# Fitting a nanobody to a stress-response A/B barrel protein

How do you grip a surface that is partly oily and partly charged? Our target, a stress-response A/B barrel domain-containing protein from Ignatzschineriaceae, presents helices carrying acidic groups, nonpolar side chains and an arginine, beside a largely hydrophobic pocket where helices meet strands. A binder has to cover the nonpolar parts while leaving the polar groups with partners or with water.

Every structure and every effect on binding here is a computed prediction, a plausible guess that has not been measured.

The target sequence: MVKHIVLVRFKKETSQAAIRAIFEKIRALESVLPTMQSFDYGLYNGAEARYKGFDYAFYMTFNNAQERDEYLVHPEHVKVGTELRSMLDPEGSESFFAFDYDTDLL

The starting binder, a nanobody of 118 residues: EVQLVESGGGLVQPGRSLTLSCAASGFTVSNYVMGWYRQAPGKQRELVAAIYNGATFYADSVKGRFTISRDNAKNSIYLQMNSLRPEDTALYYCARIATFGSPNPGVWGQGTQVTVSS

Predicted starting complex, target first:
Amino acid sequence: MVKHIVLVRFKKETSQAAIRAIFEKIRALESVLPTMQSFDYGLYNGAEARYKGFDYAFYMTFNNAQERDEYLVHPEHVKVGTELRSMLDPEGSESFFAFDYDTDLL
Amino acid sequence: EVQLVESGGGLVQPGRSLTLSCAASGFTVSNYVMGWYRQAPGKQRELVAAIYNGATFYADSVKGRFTISRDNAKNSIYLQMNSLRPEDTALYYCARIATFGSPNPGVWGQGTQVTVSS
């Protein structure tokens, strides 16, 4: 099973309503990409200040790497991703970070 | 330096075929989502096809007629266009498409013109 984890930092003026709206647009990709599973998101809620400046995360799962790759090439994913990137802090060191792993490989 | 260079466009009659080529330099095409976009006169640019590893995407208007492929040894991607129609007339661009983990698509070619006309 492939886990796809994304960390983001939004522009400071971005409202909570706008943040919820973009994450719900990402969730809506499930309707056109049935291989996308277990989508969830949230605000950083750690006990230590070890978040590297990212304020939100989302994740989803795929049965395998082929399904994840199909998601990556899908134009609806590209459209939503472009909108998300326009909302991110351009002045930080990094405002978008992705980490994928396959639970079957270790 | 990252570069994409398209070739293979031209004037063809309806029902004929063309192969577009895109040679990449400065990066390895197999590490990225690569694609072809087109822009017809008076229209917005649209994604035509994309490839990453074994996964491909095609716009509905070209499914069954167009095939995207990759040659890792030549660091190139191709678009085989069969059964061409007048509505396929457009400027075709090769692109490195950003994943969710990348801030932008990064790179466009200058485009190659395809004109389908009787």

Numbering runs sequentially along each chain and follows no antibody scheme. In the starting model, the binder's CDR1 and CDR2 loops, with framework residue L47, lie along the target's helical stretch from D69 to P75. CDR3 puts F100 into the pocket and makes backbone hydrogen bonds with target R85. Each trial makes one or more swaps in the parent sequence, meaning the best design so far.

## The helical face and the loops around it

Binder N53, in CDR2, hydrogen-bonds to target D69. Does N53D give better affinity than the parent sequence has? No, the predicted affinity is poorer, and the swap is dropped. The variant cannot be placed reliably on the target. Aspartate lacks asparagine's hydrogen-bond donor and would put a negative charge beside another, which probably explains the loss.

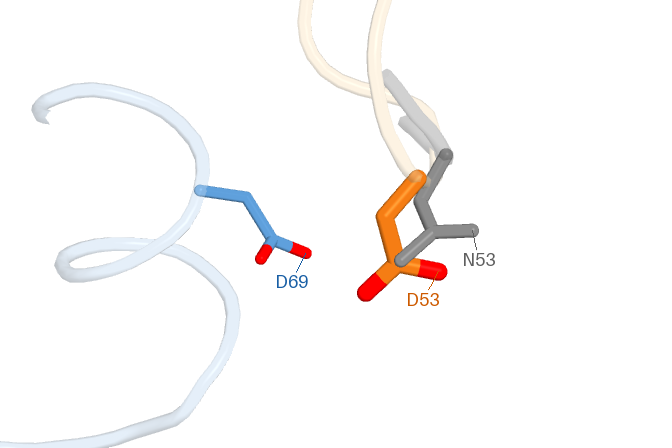
N53D beside target D69, with the variant laid onto the parent's pose, the old side chain gray, the new one orange and the target's residue blue. These views use one predicted model apiece and draw its polar contacts as dashes; the description keeps to bonds found in a majority of the models.

In the binder, A50 of CDR2 rests on target V73, while G101 and P103 of CDR3 graze target F96 and R85, respectively. Does A50W/G101M/P103E hurt binding? Yes, it is predicted to hurt, so the parent stays. No dependable arrangement emerges. Tryptophan may be too large for an alanine's space, but replacing glycine and proline could also reshape CDR3, and we cannot separate these effects.

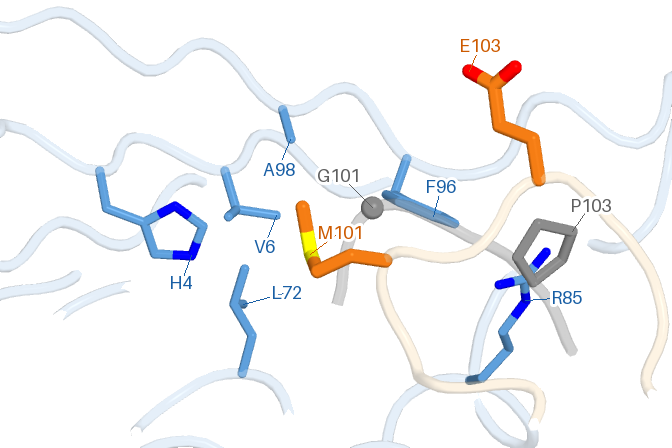
G101M and P103E, with target residues including R85 and F96.

Binder A55 sits against target D69 and E70, binder T99 has a backbone hydrogen bond with target R85, and binder G101 skims target F96. Does A55H/T99E/G101M do anything to binding at all? Yes, it weakens the predicted binding, and we discard it. The modelled complex is too uncertain to show why. All the new side chains are larger, so crowding is one possibility.

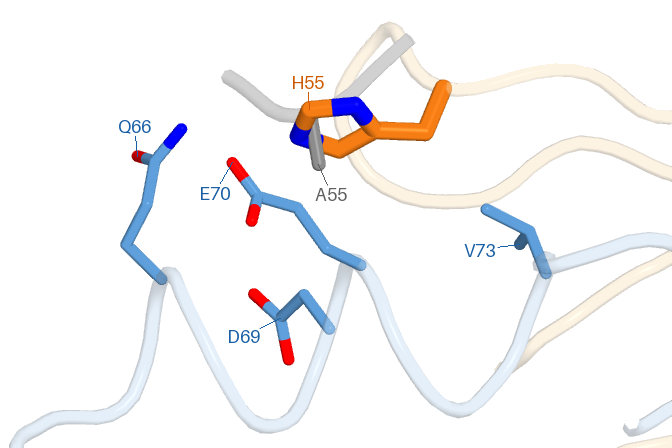
A55H among target Q66, D69, E70 and V73.

Now take binder V33 in CDR1, which touches target L72 and V73, and binder F57 in CDR2, which covers target V73 and P75. Binder F100 lies among target I26, F58, Y71, H77, G81, L84 and F96. If V33W/F57L/F100Y went in, would the complex be more or less stable? Far less stable, by prediction, and the parent stands. There is no trustworthy geometry to inspect. A bulky tryptophan, a lost aromatic ring or a hydroxyl buried in the pocket could each contribute.

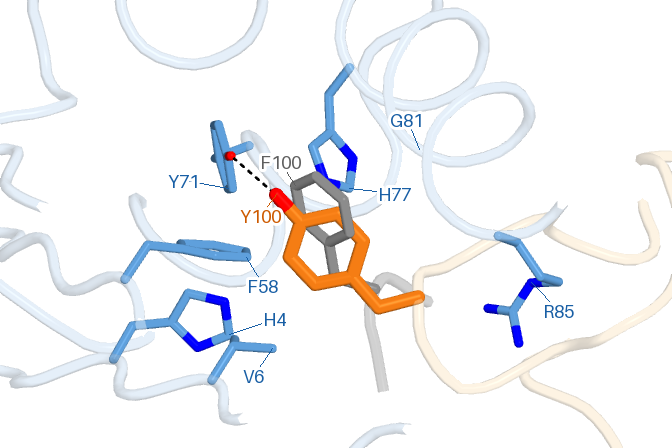
F100Y, with target residues including F58, Y71, H77 and G81.

Return to binder N53, bonded to target D69, and to binder T99 and P103, both beside target R85. Gain, loss or no change from N53K/T99V/P103E? A predicted loss, so none is kept. Lysine near an aspartate and glutamate near an arginine look attractive on paper, yet the variant finds no convincing placement, and the cause remains open.

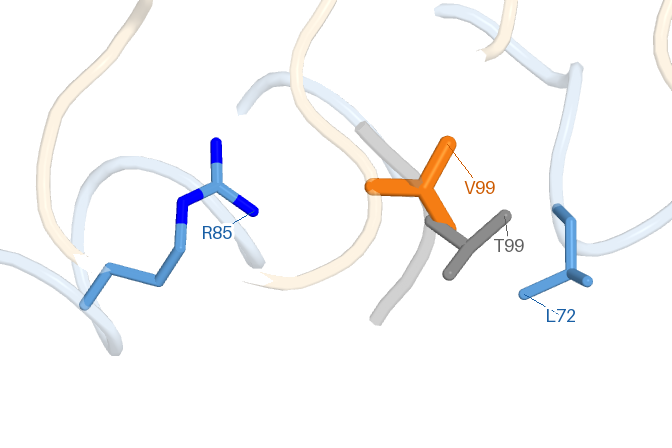
T99V near target L72 and R85.

## CDR3 and the edges of the site

Binder S102 makes a backbone hydrogen bond with target R85. What does S102N do to the strength of the complex? Nothing notable in the prediction, so serine stays. The bond persists, and binder N53 picks up packing against target D69. A bond made through the backbone can plausibly tolerate either small polar side chain.

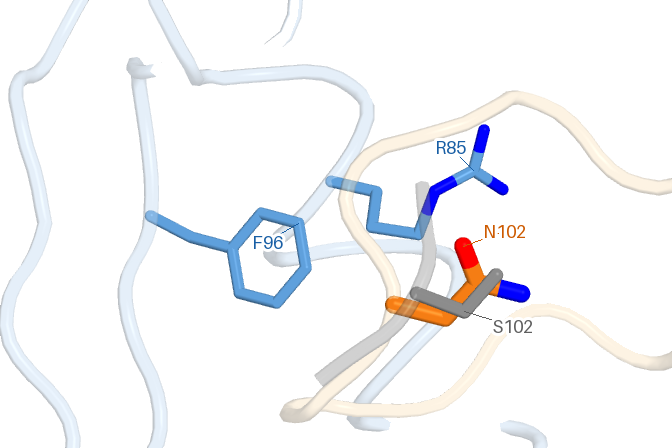
S102N beside target R85 and F96.

Binder F100 spreads its ring through the pocket, from target I26 and Y71 to L84 and F96. Does F100L give better affinity than the parent sequence has? Yes, far better predicted affinity, and this becomes the parent sequence.

Leucine keeps packing against target F58, H77, G81 and F96, and gains backbone hydrogen bonds with target H4 and H77. Binder P103 also settles against target F96. The smaller side chain gives up some contacts, but it probably lets the loop seat where its backbone can find partners. Notice how a swap between nonpolar residues can change polar interactions.

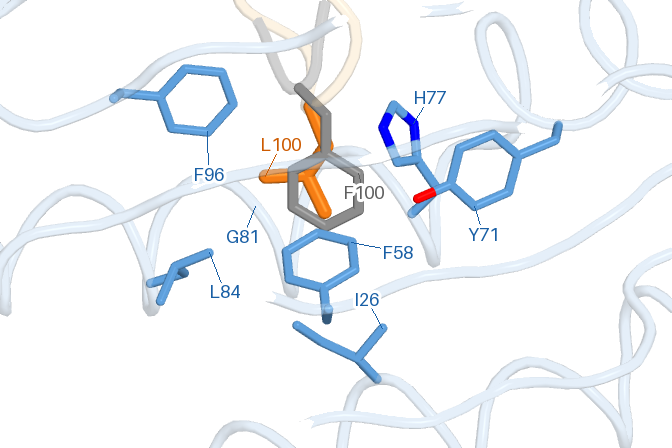
F100L among target I26, F58, Y71, H77, G81, L84 and F96.

Binder G54 in CDR2 only brushes target Q66. In CDR3, I97 leans on target V78, and N104 just reaches target R85. Does G54A/I97V/N104G hurt binding? Yes, modelled binding suffers, and the swaps are set aside. V97 still meets target V78, and G104 gains a backbone hydrogen bond with target R85. However, binder P103 loses its own bond to that arginine and its packing on target S93, while binder L100 trades target F96 for I26. This suggests a shifted loop, though we cannot say which swap moves it.

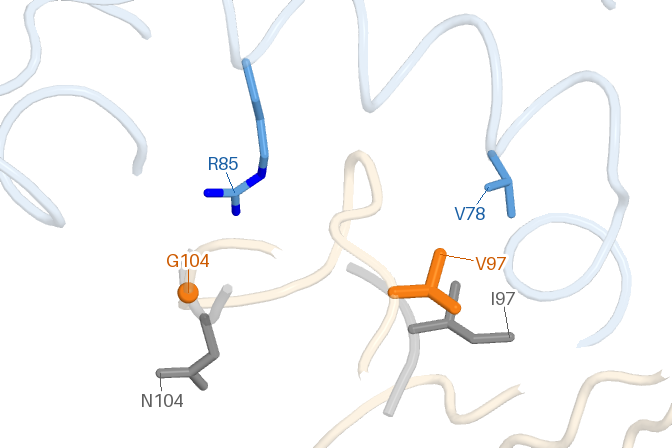
I97V and N104G with target V78 and R85.

Stay with binder G54 and N104, at the fringes of target Q66 and R85. Does G54R/N104D do anything to binding at all? Yes, it strengthens the predicted binding, and both swaps enter the parent sequence. The new residues still make only glancing contact, and added packing of binder N53 on target D69 hardly explains the gain. Longer-range attraction may help, with arginine near the target's acidic helix and aspartate near its R85, but neither swap is tested alone.

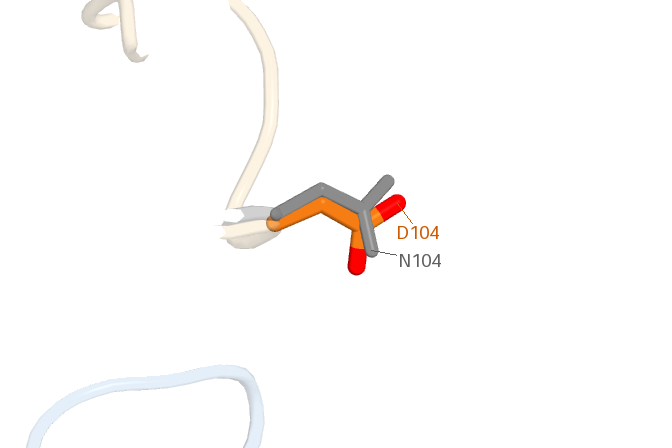
N104D, with no target residue close enough to be drawn.

## The pocket and the neighbouring ridge

Binder F57 lies over the nonpolar ridge formed by target V73 and P75. If F57Y went in, would the complex be more or less stable? About equally stable, as computed, so the parent is unchanged. Tyrosine covers the same residues, suggesting that the ring does the work and the hydroxyl adds little.

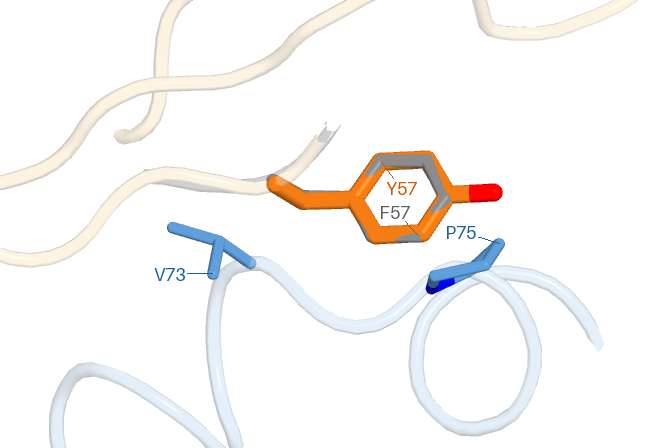
F57Y against target V73 and P75.

Binder T99 now rests on target H77 as well as bonding with R85, and binder L100 occupies the pocket. Gain, loss or no change from T99V/L100F? A large predicted loss, and we keep the parent. Valine preserves threonine's contacts. Phenylalanine reaches target I26, V80 and L84, but gives up F96 and the backbone bonds with H4 and H77. Given the earlier single swap at position 100, the ring is the likelier cause, although valine may contribute.

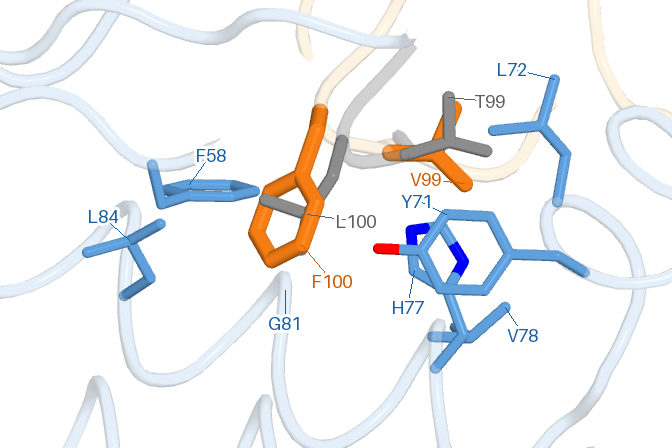
L100F and T99V, with target residues including F58, H77, G81 and L84.

Consider binder T99 alone, between target H77 and R85. What does T99E do to the strength of the complex? It weakens the modelled complex greatly and is rejected. Glutamate touches target F96 but loses both of threonine's interactions. Binder L100 loses its bond with target H4 and its packing on F58, and binder A98 parts from target R85. New contacts elsewhere in CDR3 do not compensate. A long, charged side chain here seems to unseat the loop, even with an arginine nearby.

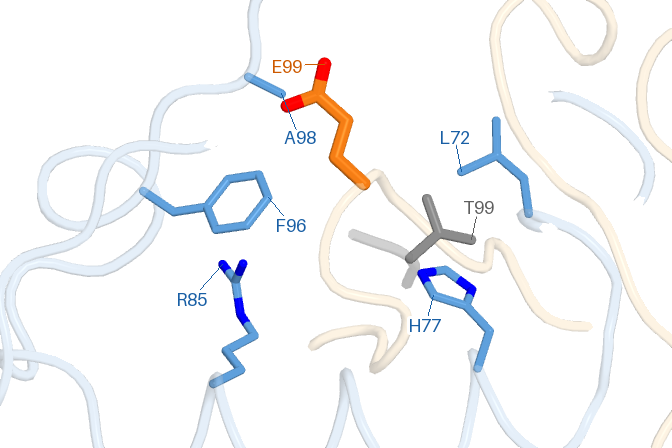
T99E, with target residues including H77, R85 and F96.

Binder A55 nestles against target D69, E70 and V73, while binder T99 contacts target H77 and R85. Does A55I/T99E give better affinity than the parent sequence has? No, far poorer affinity is predicted, and neither swap stays. The binder has no reliable position on the target. T99E alone is already very costly, so we learn little about isoleucine.

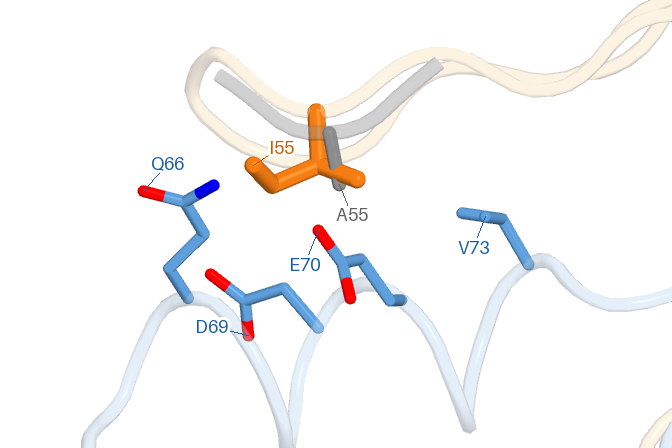
A55I among target Q66, D69, E70 and V73.

Binder L100 combines nonpolar packing in the pocket with backbone bonds to target H4 and H77. Does L100N, a swap to a residue of similar size, hurt binding? Yes, badly in the prediction, so leucine remains. Asparagine keeps those bonds and adds one to target Y71, but loses packing on G81 and F96. Binder P103 also lets go of target R85, S93 and F96. The extra hydrogen bond probably cannot repay the lost packing and the cost of stripping water from an amide.

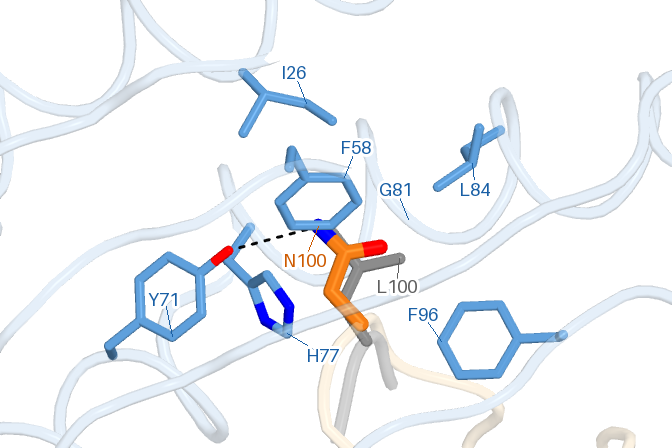
L100N, with target residues including F58, Y71, H77 and F96.

Farther along CDR3, binder G106 has no lasting contact with the target. Does G106P do anything to binding at all? Not really: it is computed to be neutral, and glycine stays. Proline makes no steady contact either, and the loop apparently tolerates its stiffness here.

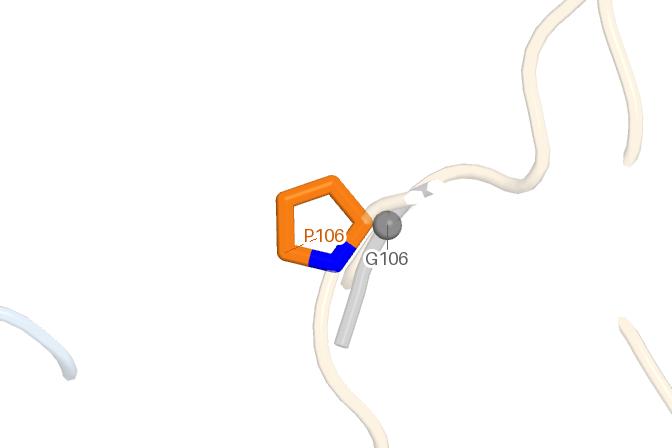
G106P, with no target residue near enough to be shown.

## CDR2 and the contact with the arginine

Binder I51 lightly touches target V73, and binder F57 covers target V73 and P75. If I51P/F57W went in, would the complex be more or less stable? Much less stable, the prediction says, so the parent stands. No credible placement is found. Proline removes a backbone hydrogen-bond donor and may distort the strand leading into CDR2, but the larger ring could share the blame.

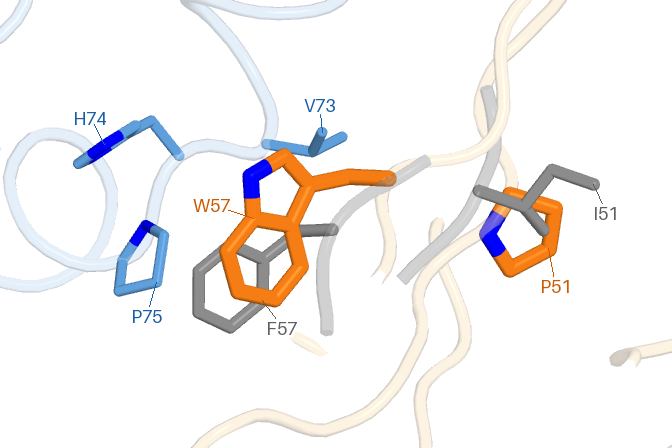
F57W and I51P with target V73, H74 and P75.

Binder T56 grazes target V73, its neighbour F57 lies on the ridge, and binder S102 has its backbone bond with target R85. Gain, loss or no change from T56I/F57Y/S102N? A predicted gain, and all three join the parent sequence. The contacts are essentially unchanged and do not explain it. F57Y and S102N are each neutral alone, the latter in an earlier parent, so either isoleucine or the combination may be responsible.

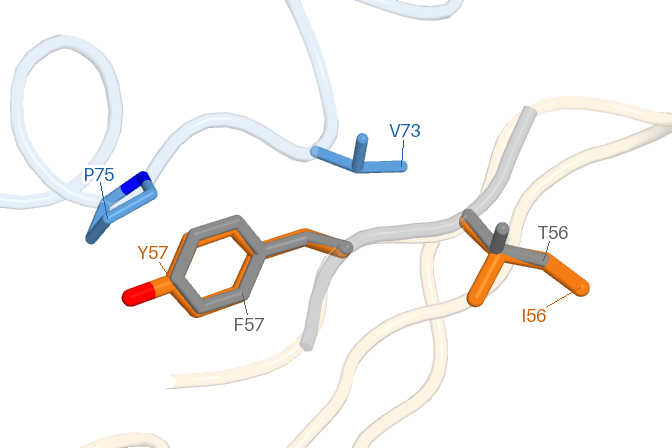
F57Y and T56I beside target V73 and P75.

Binder N53 both touches and hydrogen-bonds to target D69, and binder N102 holds the backbone bond with target R85. What does N53Y/N102Y do to the strength of the complex? It weakens it sharply in the model, so both asparagines stay. Y53 still touches target D69 but loses the hydrogen bond. Y102 keeps its bond with target R85, and binder D104 gains one. The lost bond at position 53 is a reasonable suspect, consistent with N53D, though bulk at 102 may also matter.

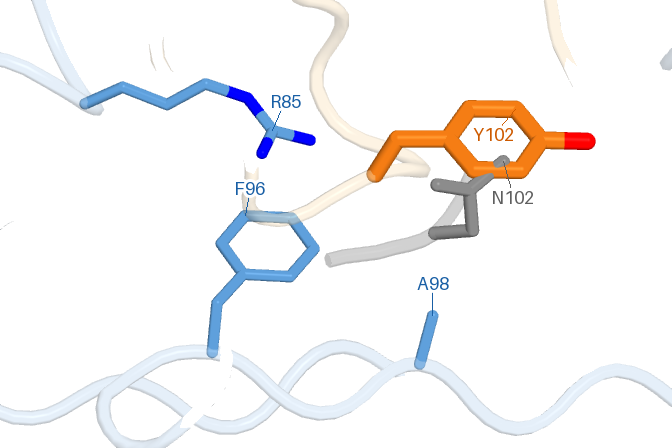
N102Y with target R85, F96 and A98.

Within CDR2, I51 skims target V73, A55 fits against target D69, E70 and V73, and Y57 covers the ridge. Does I51L/A55K/Y57W give better affinity than the parent sequence has? No, the expected affinity is poorer, and the parent is retained. Lysine contacts target Q66, D69 and E70 but leaves V73 and shows no salt bridge, while the other positions keep their partners. The snug alanine may be missed, but no swap is isolated.

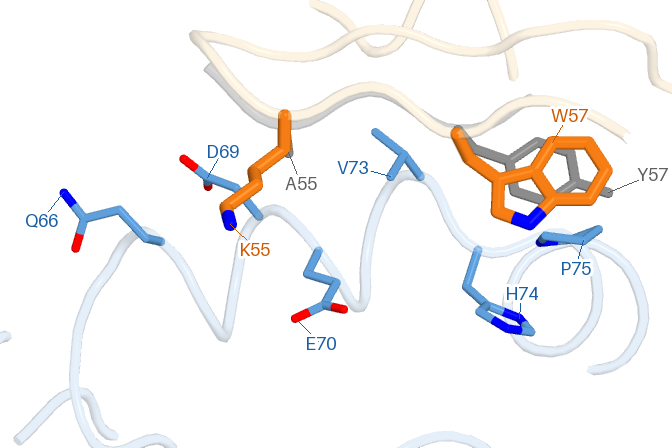
A55K and Y57W, with target residues including D69, E70, V73 and P75.

## The whole interface

The best design carries G54R/T56I/F57Y/F100L/S102N/N104D. It is predicted to bind far better than the starting nanobody, and its interface is modelled with confidence.

Its sequence: EVQLVESGGGLVQPGRSLTLSCAASGFTVSNYVMGWYRQAPGKQRELVAAIYNRAIYYADSVKGRFTISRDNAKNSIYLQMNSLRPEDTALYYCARIATLGNPDPGVWGQGTQVTVSS

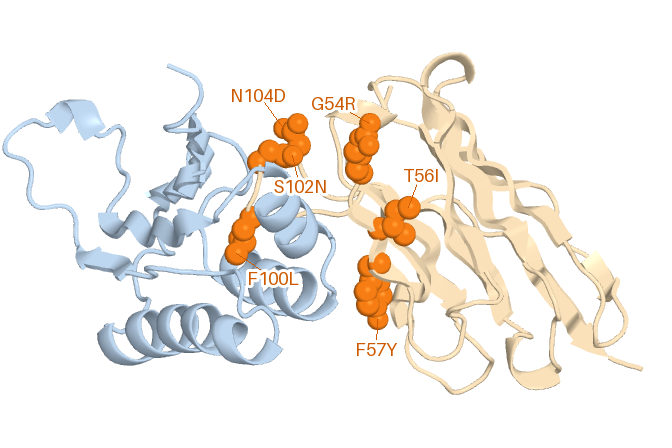
The whole final complex, with the target pale blue, the binder pale orange and the side chains that differ from the start as orange spheres.

So what does this target want from a binder? Above all, the predictions favor a medium-sized nonpolar side chain at binder position 100. Leucine packs in the pocket while allowing backbone bonds with target H4 and H77, whereas phenylalanine lacks those bonds and asparagine loses packing. Around it, they favor a CDR3 that holds target R85 through backbone bonds at binder positions 99, 102 and 103, with threonine at 99, a small polar residue at 102, and proline at 103 against target S93 and F96.

Along the helical face, the favored designs keep binder N53 as a hydrogen-bond partner for target D69, compact side chains at 33, 50 and 55, and phenylalanine or tyrosine at 57 over target V73 and P75. The case for those compact residues, like that for binder R54, I56 and D104, rests only on combined swaps.

The predictions argue against acidic side chains at binder positions 53 and 99, against an aromatic or polar residue at 100 and, more tentatively, against proline at 51 or added bulk where CDR1 and CDR2 already sit close to the target.